A glutamate on a helix of the target, the GTP-binding protein Era from Salipiger, is cradled by backbone hydrogen bonds from the CDR2 loop of the starting nanobody. Nearby, the nanobody's CDR3 lies across a largely nonpolar surface of helix and strand. Every structure and binding outcome here is computed rather than measured.

Target sequence: MTMALATMAGAETLYVPTIHALQGDGSYRDSPLKGSEQGVSLGECQSQAKRWKAKNAQAIALAQESLGGARRDAAIEVSCEKL

Starting nanobody: QVQLVETGGGLVQPGGSLRLSCTASGFTFSSYPMNWVRQAPGKGLEWLSGIGVKGLYIYYADSVKGRFTISRDNAKNTLYLQMNSLQPDDTAVYFCAKPKDLLALIGGPSEENFYWGQGTQVTVSS

In silico complex, binder last:
């Protein structure tokens, strides 16, 4: 269901900042950032993702050491997912 | 069944040192980042330190940086916390904490997403 409440001049595509965390079985678990599940502008999404990564830098670094010998981009990453 | 057993607490004078140990069983210790958390009387949980599976990345809270040293011995399934220059404000129950999965590390240790030991009391008093 597309967000019907965007009323600014010129419709903007909305994005959800989404956490992707590597699981023990090699798959990723996706979790939207709490409070932005309805979508935000791309610029706000990028700002939220940047602040979230800075706030959680210690947890992200701890998780990074859990990567095995397989090639992986990151154990925990955040992307802006188009609604 | 995951078990974490903390030892090494006790009564110490200001300026003193203690070494805490946490013996782990019921899981592959070397596959998980491990953490120390404390709870002072009447206060919430404070994430003191965390150590990655290889011991390469180490986190310390500002309140303990320079005084506490976390380490792990994966062959002995044991996590350590060396505490130097102890102050009265370090009085607390100290817990060893294991995340249930890597996502649990986000936001720091919590009751819902971590396994905890029973804790060991550290009291710093003259």
């Amino acid at each position: 269901m597309t967000m019907a409440l965007a009323t600014m001049a010129g419709a903007e595509t909305l994005y959800v900042p989404t956490i992707h965390a590597l699981q023990g079985d090699g798959s990723y678990r996706d979790s939207p950032l709490k409070g932005s599940e309805q979508g935000v502008s791309l610029g706000e999404c990028q700002s939220q993702a940047k602040r979230w990564k800075a706030k959680n830098a210690q947890a992200i670094a701890l998780a990074q050491e859990s990567l095995g010998g397989a090639r992986r981009d990151a154990a925990i990453e955040v992307s802006c997912e188009k609604l | 069944q995951v078990q974490l057993v903390e030892t090494g607490g006790g009564l110490v004078q200001p300026g003193g040192s203690l070494r805490l140990s946490c013996t782990a069983s019921g899981f592959t210790f070397s596959s998980y980042p491990m953490n120390w958390v404390r709870q002072a009387p009447g206060k919430g949980l404070e994430w003191l330190s965390g150590i990655g599976v290889k011991g390469l990345y180490i986190y310390y809270a500002d309140s303990v940086k320079g005084r506490f040293t976390i380490s792990r011995d994966n062959a002995k399934n044991t996590l350590y916390l060396q505490m130097n220059s102890l102050q009265p404000d370090d009085t607390a129950v100290y817990f060893c904490a294991k995340p249930k999965d890597l996502l649990a590390l986000i936001g720091g240790p919590s009751e819902e997403n971590f396994y905890w030991g029973q804790g060991t009391q550290v009291t710093v008093s003259s």

Numbering runs sequentially along each chain, with no antibody scheme, making that glutamate Glu65. Mutations are always in the binder, and each mutant is built on and compared with the reference, the best design so far.

Is there any binding benefit from L102T+I106W? None: the pair is a predicted liability. In the reference, binder Leu102 rests on target Ala63 and Ser66, and binder Ile106 on target Trp52, Asn56 and Ile76. The mutant cannot be placed reliably; threonine may cover too little, or tryptophan may crowd its neighbours.

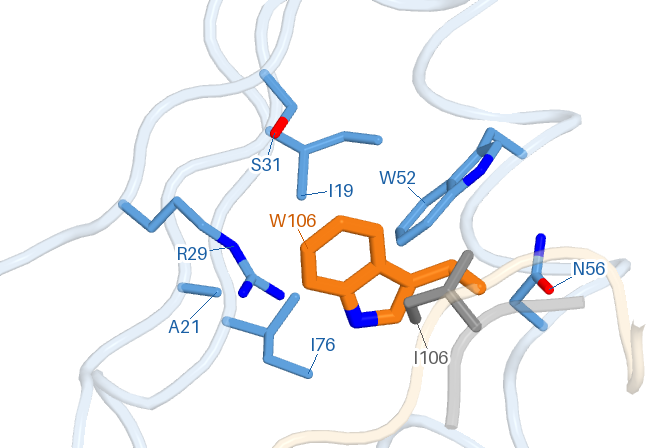
I106W near target Trp52, Asn56 and Ile76, with the old side chain gray, the new one orange and target residues blue. Here and below, any dashes link polar atoms that lie close in one sampled model; the text counts only contacts that most of the models share.

Is binding lost with P33S+V53E? Yes, predicted binding declines. Binder Pro33 normally touches target Leu62, while binder Val53 lies against target Glu65 and Ser66. No dependable complex emerges, but a new negative charge beside that glutamate could be repelled.

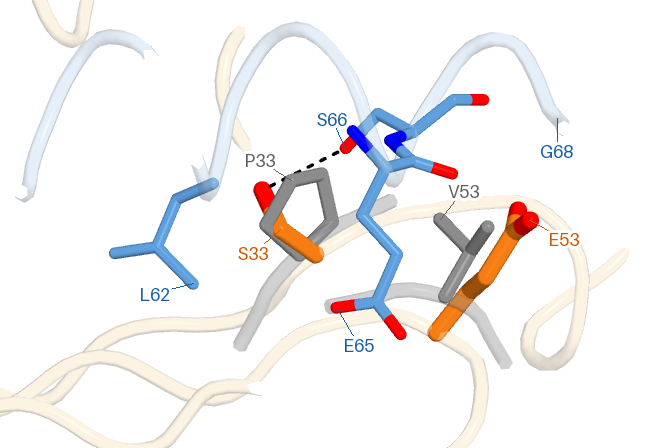
P33S and V53E beside target Leu62, Glu65 and Ser66.

How would Y57N+L102D change the interaction with the target? It is predicted to weaken it. The ring of binder Tyr57 covers target Gln58, Ala61 and Leu62, and binder Leu102 meets the same helix. The new contacts are uncertain, though burying aspartate in place of leucine is plausibly costly.

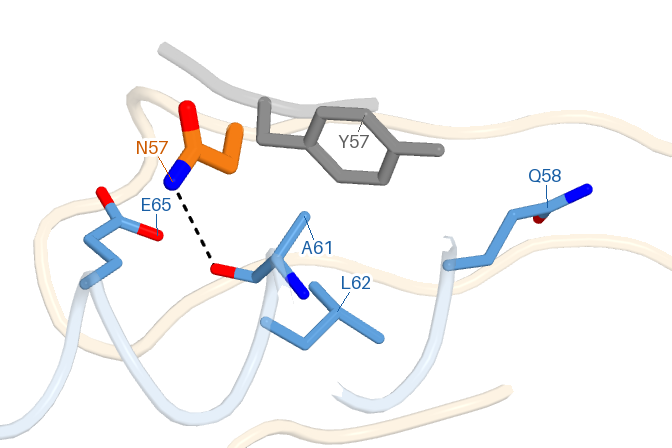
Y57N with target Gln58, Ala61, Leu62 and Glu65.

Would you expect L56F+Y59H to destabilise the binder–target complex? Yes, the complex is likely destabilised. In the reference's CDR2, Leu56 leans on target Glu65 and Tyr59 on target Gln58. With the mutant's position unresolved, contacts cannot say which mutation is responsible.

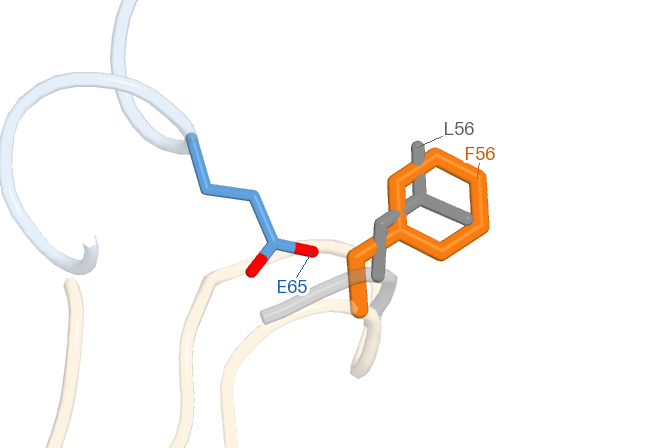
L56F next to target Glu65.

Does P33A+L56I render the binder less effective at binding the target? Yes, it is modelled as less effective. The mutations alter side chains touching target Leu62 and Glu65, respectively, and leave no trustworthy binding geometry. Losing proline's rigid ring or adding a branch near the backbone might reshape the loops.

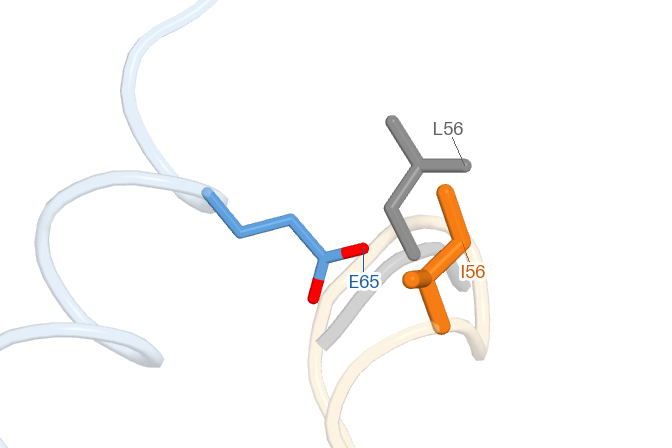
L56I next to target Glu65.

Does L56K+L105F bring any binding benefit? No, it is a computed liability. Lysine could in principle pair with target Glu65, but no reliable structure supports this. Binder Leu105 fits against target Ala59, Leu62 and Ala63, where phenylalanine may be too bulky.

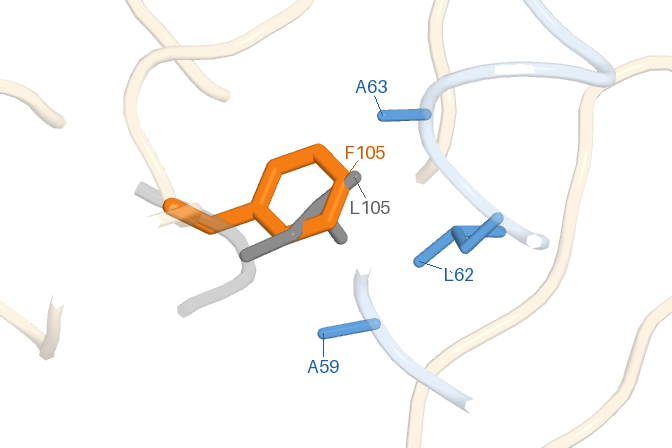
L105F against target Ala59, Leu62 and Ala63.

Is binding lost with S31T+G55R? No, predicted binding is roughly preserved. Binder residue 31 only grazes target Ser66 as either serine or threonine. Binder Gly55's backbone hydrogen bond to target Glu65 gives way to a glancing contact from arginine, apparently at little net cost. The starting design remains the reference.

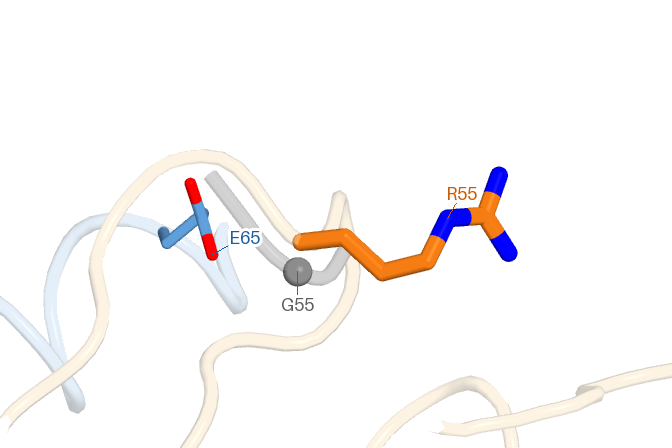
G55R beside target Glu65.

How would P33A alone change the interaction? It would be expected to weaken it. Binder Pro33, in CDR1, sits against target Leu62, whereas the alanine mutant finds no convincing placement. Proline's packing or stiffness therefore seems to matter, and its loss could suffice to explain the result for P33A+L56I.

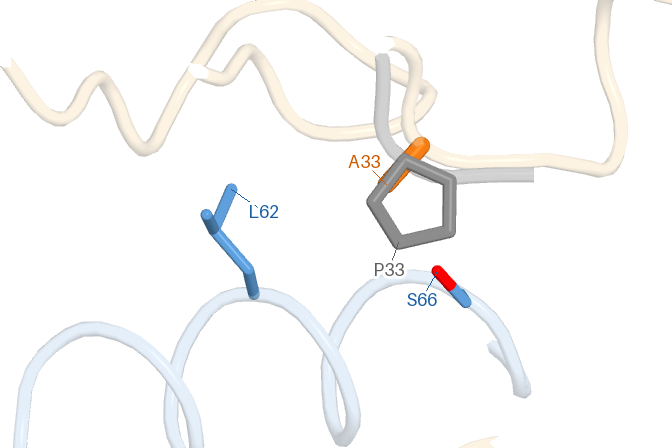
P33A near target Leu62 and Ser66.

Would you expect Y57S+L103W to destabilise the complex? No, the complex is likely stabilised, and this mutant becomes the reference. Binder Ser57 gives up tyrosine's contact with target Gln58 but adds hydrogen bonds to target Glu65 and the backbone of Ala61.

Where binder Leu103 touched target Ala21 and Arg29, tryptophan reaches Ala21, Ile60, Ala63, Ala75 and Ile76 and hydrogen-bonds to the target's Leu22 backbone. Either set of gains may outweigh the helix contacts lost by binder Trp47 and Leu105.

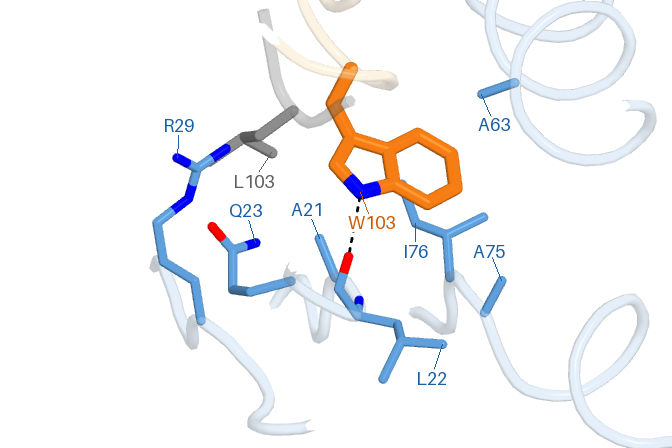
L103W among target Ala21, Leu22, Arg29, Ala63 and Ile76.

Does G55Y+S57F render the binder less effective? Yes, far less effective in the prediction. Binder Gly55 and Ser57 both hydrogen-bond to target Glu65 in the reference. Phenylalanine lacks serine's hydroxyl, and two added rings might distort the loop, although the mutant's arrangement is unclear.

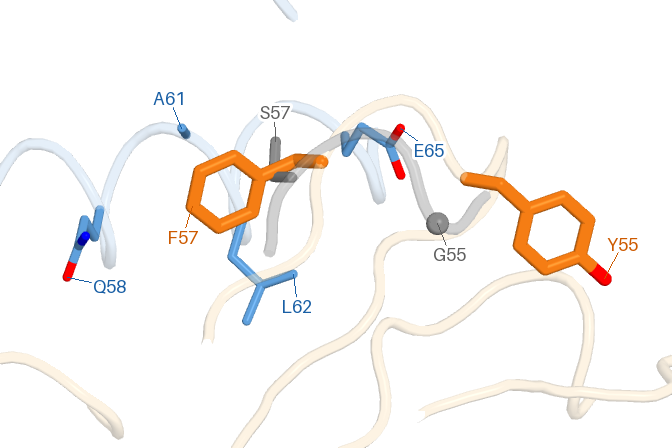
G55Y and S57F with target Gln58, Ala61, Leu62 and Glu65.

Is there any binding benefit from G52N+G107S? None: it is a large predicted liability. Binder Gly52 skims target Leu62 and Glu65, and the backbone of binder Gly107 hydrogen-bonds to target Asn56. The mutant has no well-defined fit, perhaps because one of these sites lacks room or suits its new polar group poorly.

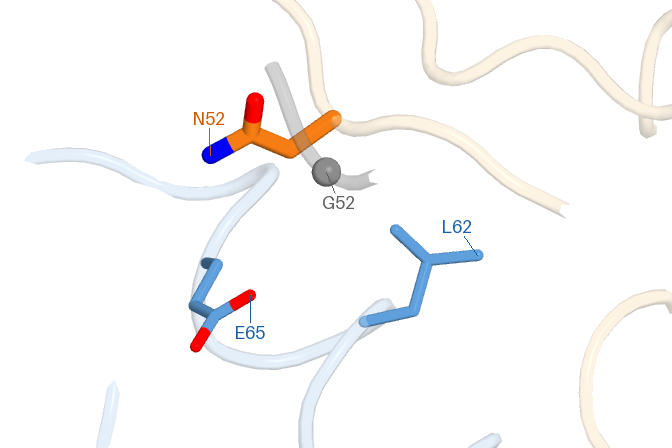
G52N near target Leu62 and Glu65.

Is binding lost with Y32E+S57I? Yes, computed binding declines. Binder residue 32 makes no consistent target contact before or after. Binder Ile57 keeps the backbone hydrogen bond to target Glu65 but loses serine's additional bonds to that residue and Ala61. Binder Val53 and Trp103 also lose hydrogen bonds. The missing hydroxyl is a plausible cause, though the added charge may contribute.

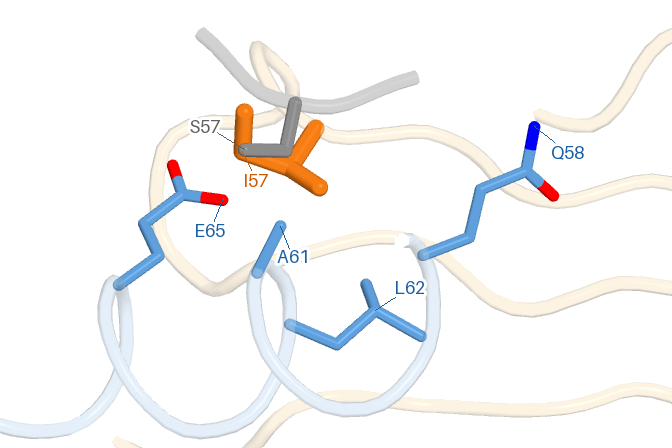
S57I with target Gln58, Ala61, Leu62 and Glu65.

How would W103N+L105F change the interaction? It is predicted to weaken it greatly. Binder Trp103 covers a broad nonpolar patch, and binder Leu105 touches target Ala59. The replacements cannot be located with confidence, but small, polar asparagine seems ill suited to that patch, and phenylalanine may crowd the helix.

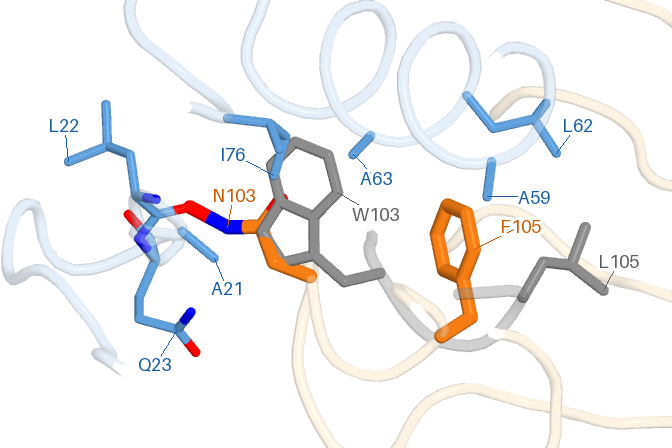
W103N and L105F among target Ala21, Ala59, Leu62, Ala63 and Ile76.

Would you expect P33R to destabilise the complex? Yes, the complex is likely much less stable. A long, charged side chain replaces the compact proline against target Leu62, and no credible bound arrangement results. As with alanine, losing the ring may cost both fit and loop shape.

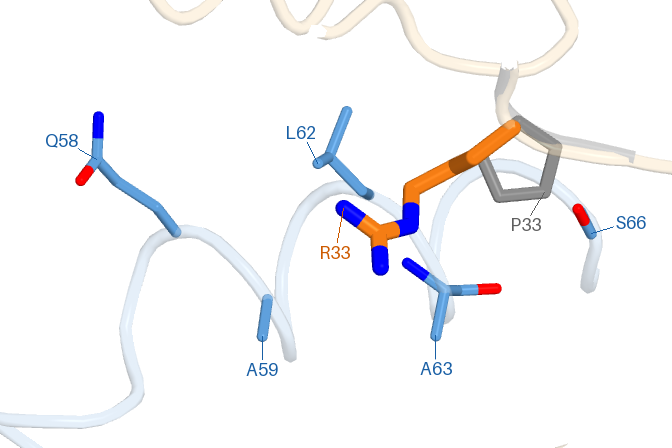
P33R, laid onto the reference's pose, near target Gln58, Leu62 and Ser66.

Does W103L+G107L render the binder less effective? No, it is predicted to be more effective, and both mutations are carried forward. Binder residue 103, leucine once more, trades tryptophan's helix contacts and hydrogen bond for a seat on the target strands at Ile19, Ala21, Arg29, Asp30 and Ser31.

Binder Leu107 loses glycine's bond to target Asn56 and merely brushes target Ile19 and Ser31, while binder Leu102 gains packing and a backbone hydrogen bond with target Gln23. The benefit may come from CDR3 settling differently as a whole.

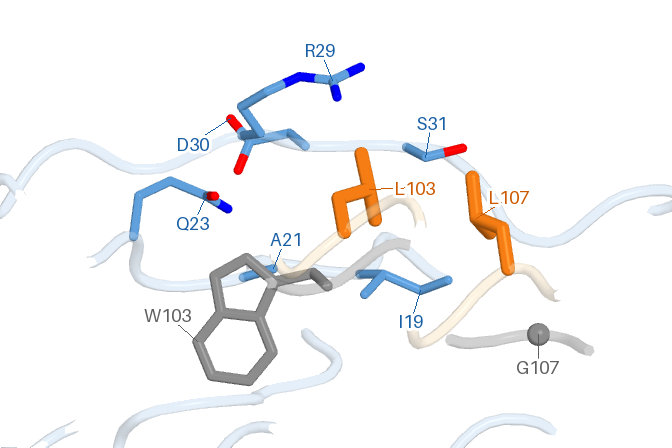
W103L and G107L, with the old binder laid onto the new pose, near target Ile19, Ala21, Arg29 and Ser31.

Is there any binding benefit from L56F+Y59G? Yes, a predicted benefit, making this the reference. Binder Phe56 holds target Glu65 as leucine did. Binder Gly59 gives up most of tyrosine's contact with target Gln58, Ala61 and Leu62, but binder Tyr60 gains a backbone hydrogen bond to that glutamine. Binder Ser57 also gains packing on the helix, while Pro33 loses it.

Removing the tyrosine ring may let the backbone approach more closely. L56F fared worse alongside Y59H, but on a different reference, so neither mutation earns sole credit.

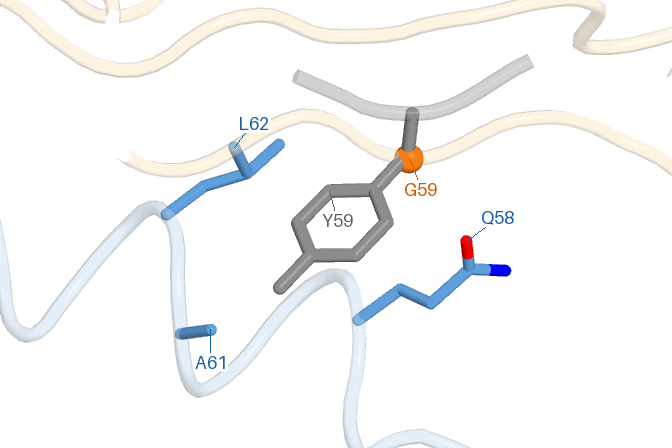
Y59G beside target Gln58, Ala61 and Leu62.

Is binding lost with I106F? No, predicted binding is gained, and the mutation is kept. Like isoleucine, binder Phe106 contacts target Trp52, Ala59, Ile60 and Ile76, but it exchanges target Ile19 for Asn56 and Ala63. Its flat, larger ring probably fills this mostly hydrophobic pocket more fully.

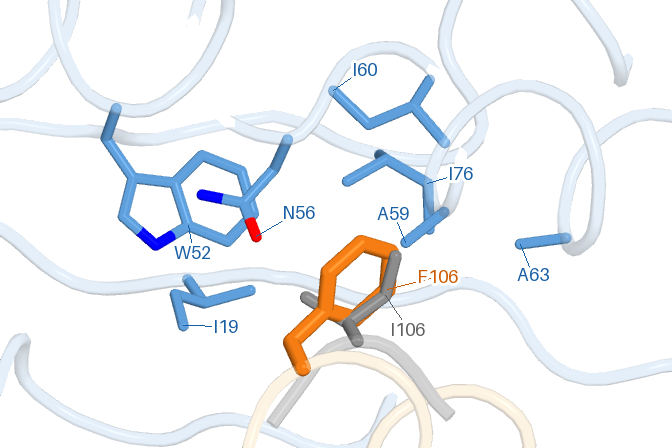
I106F among target Trp52, Asn56, Ala59, Ile60, Ala63 and Ile76.

The best design overall differs from the start by L56F+Y57S+Y59G+I106F+G107L. It is predicted to bind far better, with a confidently modelled interface.

Its sequence: QVQLVETGGGLVQPGGSLRLSCTASGFTFSSYPMNWVRQAPGKGLEWLSGIGVKGFSIGYADSVKGRFTISRDNAKNTLYLQMNSLQPDDTAVYFCAKPKDLLALFLGPSEENFYWGQGTQVTVSS

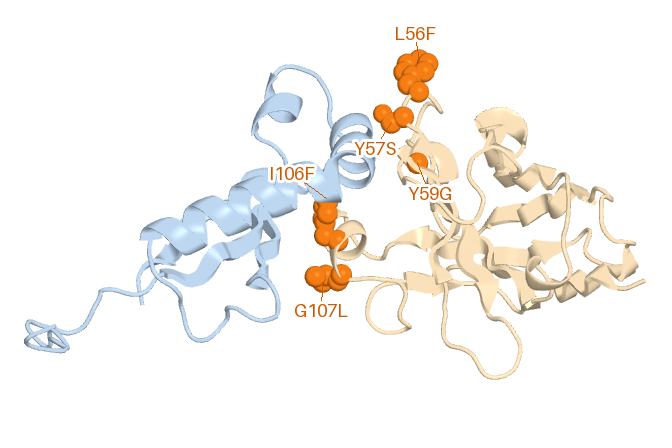
The whole final complex, with the target pale blue, the binder pale orange and side chains that differ from the start as orange spheres.

For this target, the predictions favor a binder whose CDR2 backbone, from residues 53 to 57, surrounds target Glu65 with hydrogen bonds. The best combination has a small hydroxyl side chain at 57, with phenylalanine at 56 and glycine at 59, and the backbone of binder Tyr60 reaching target Gln58.

In CDR3, they favor nonpolar side chains: leucines at 102, 103, 105 and 107, and above all phenylalanine at 106, the only gain isolated by a single mutation. Beside them, binder Asp101 forms a salt bridge with target Arg29.

The predictions argue against replacing binder Pro33 with alanine or arginine. More tentatively, since these mutations come in pairs, they disfavor acid at 53, polar residues at 102 or 103, bulky hydrophobic groups at 57 and phenylalanine at 105.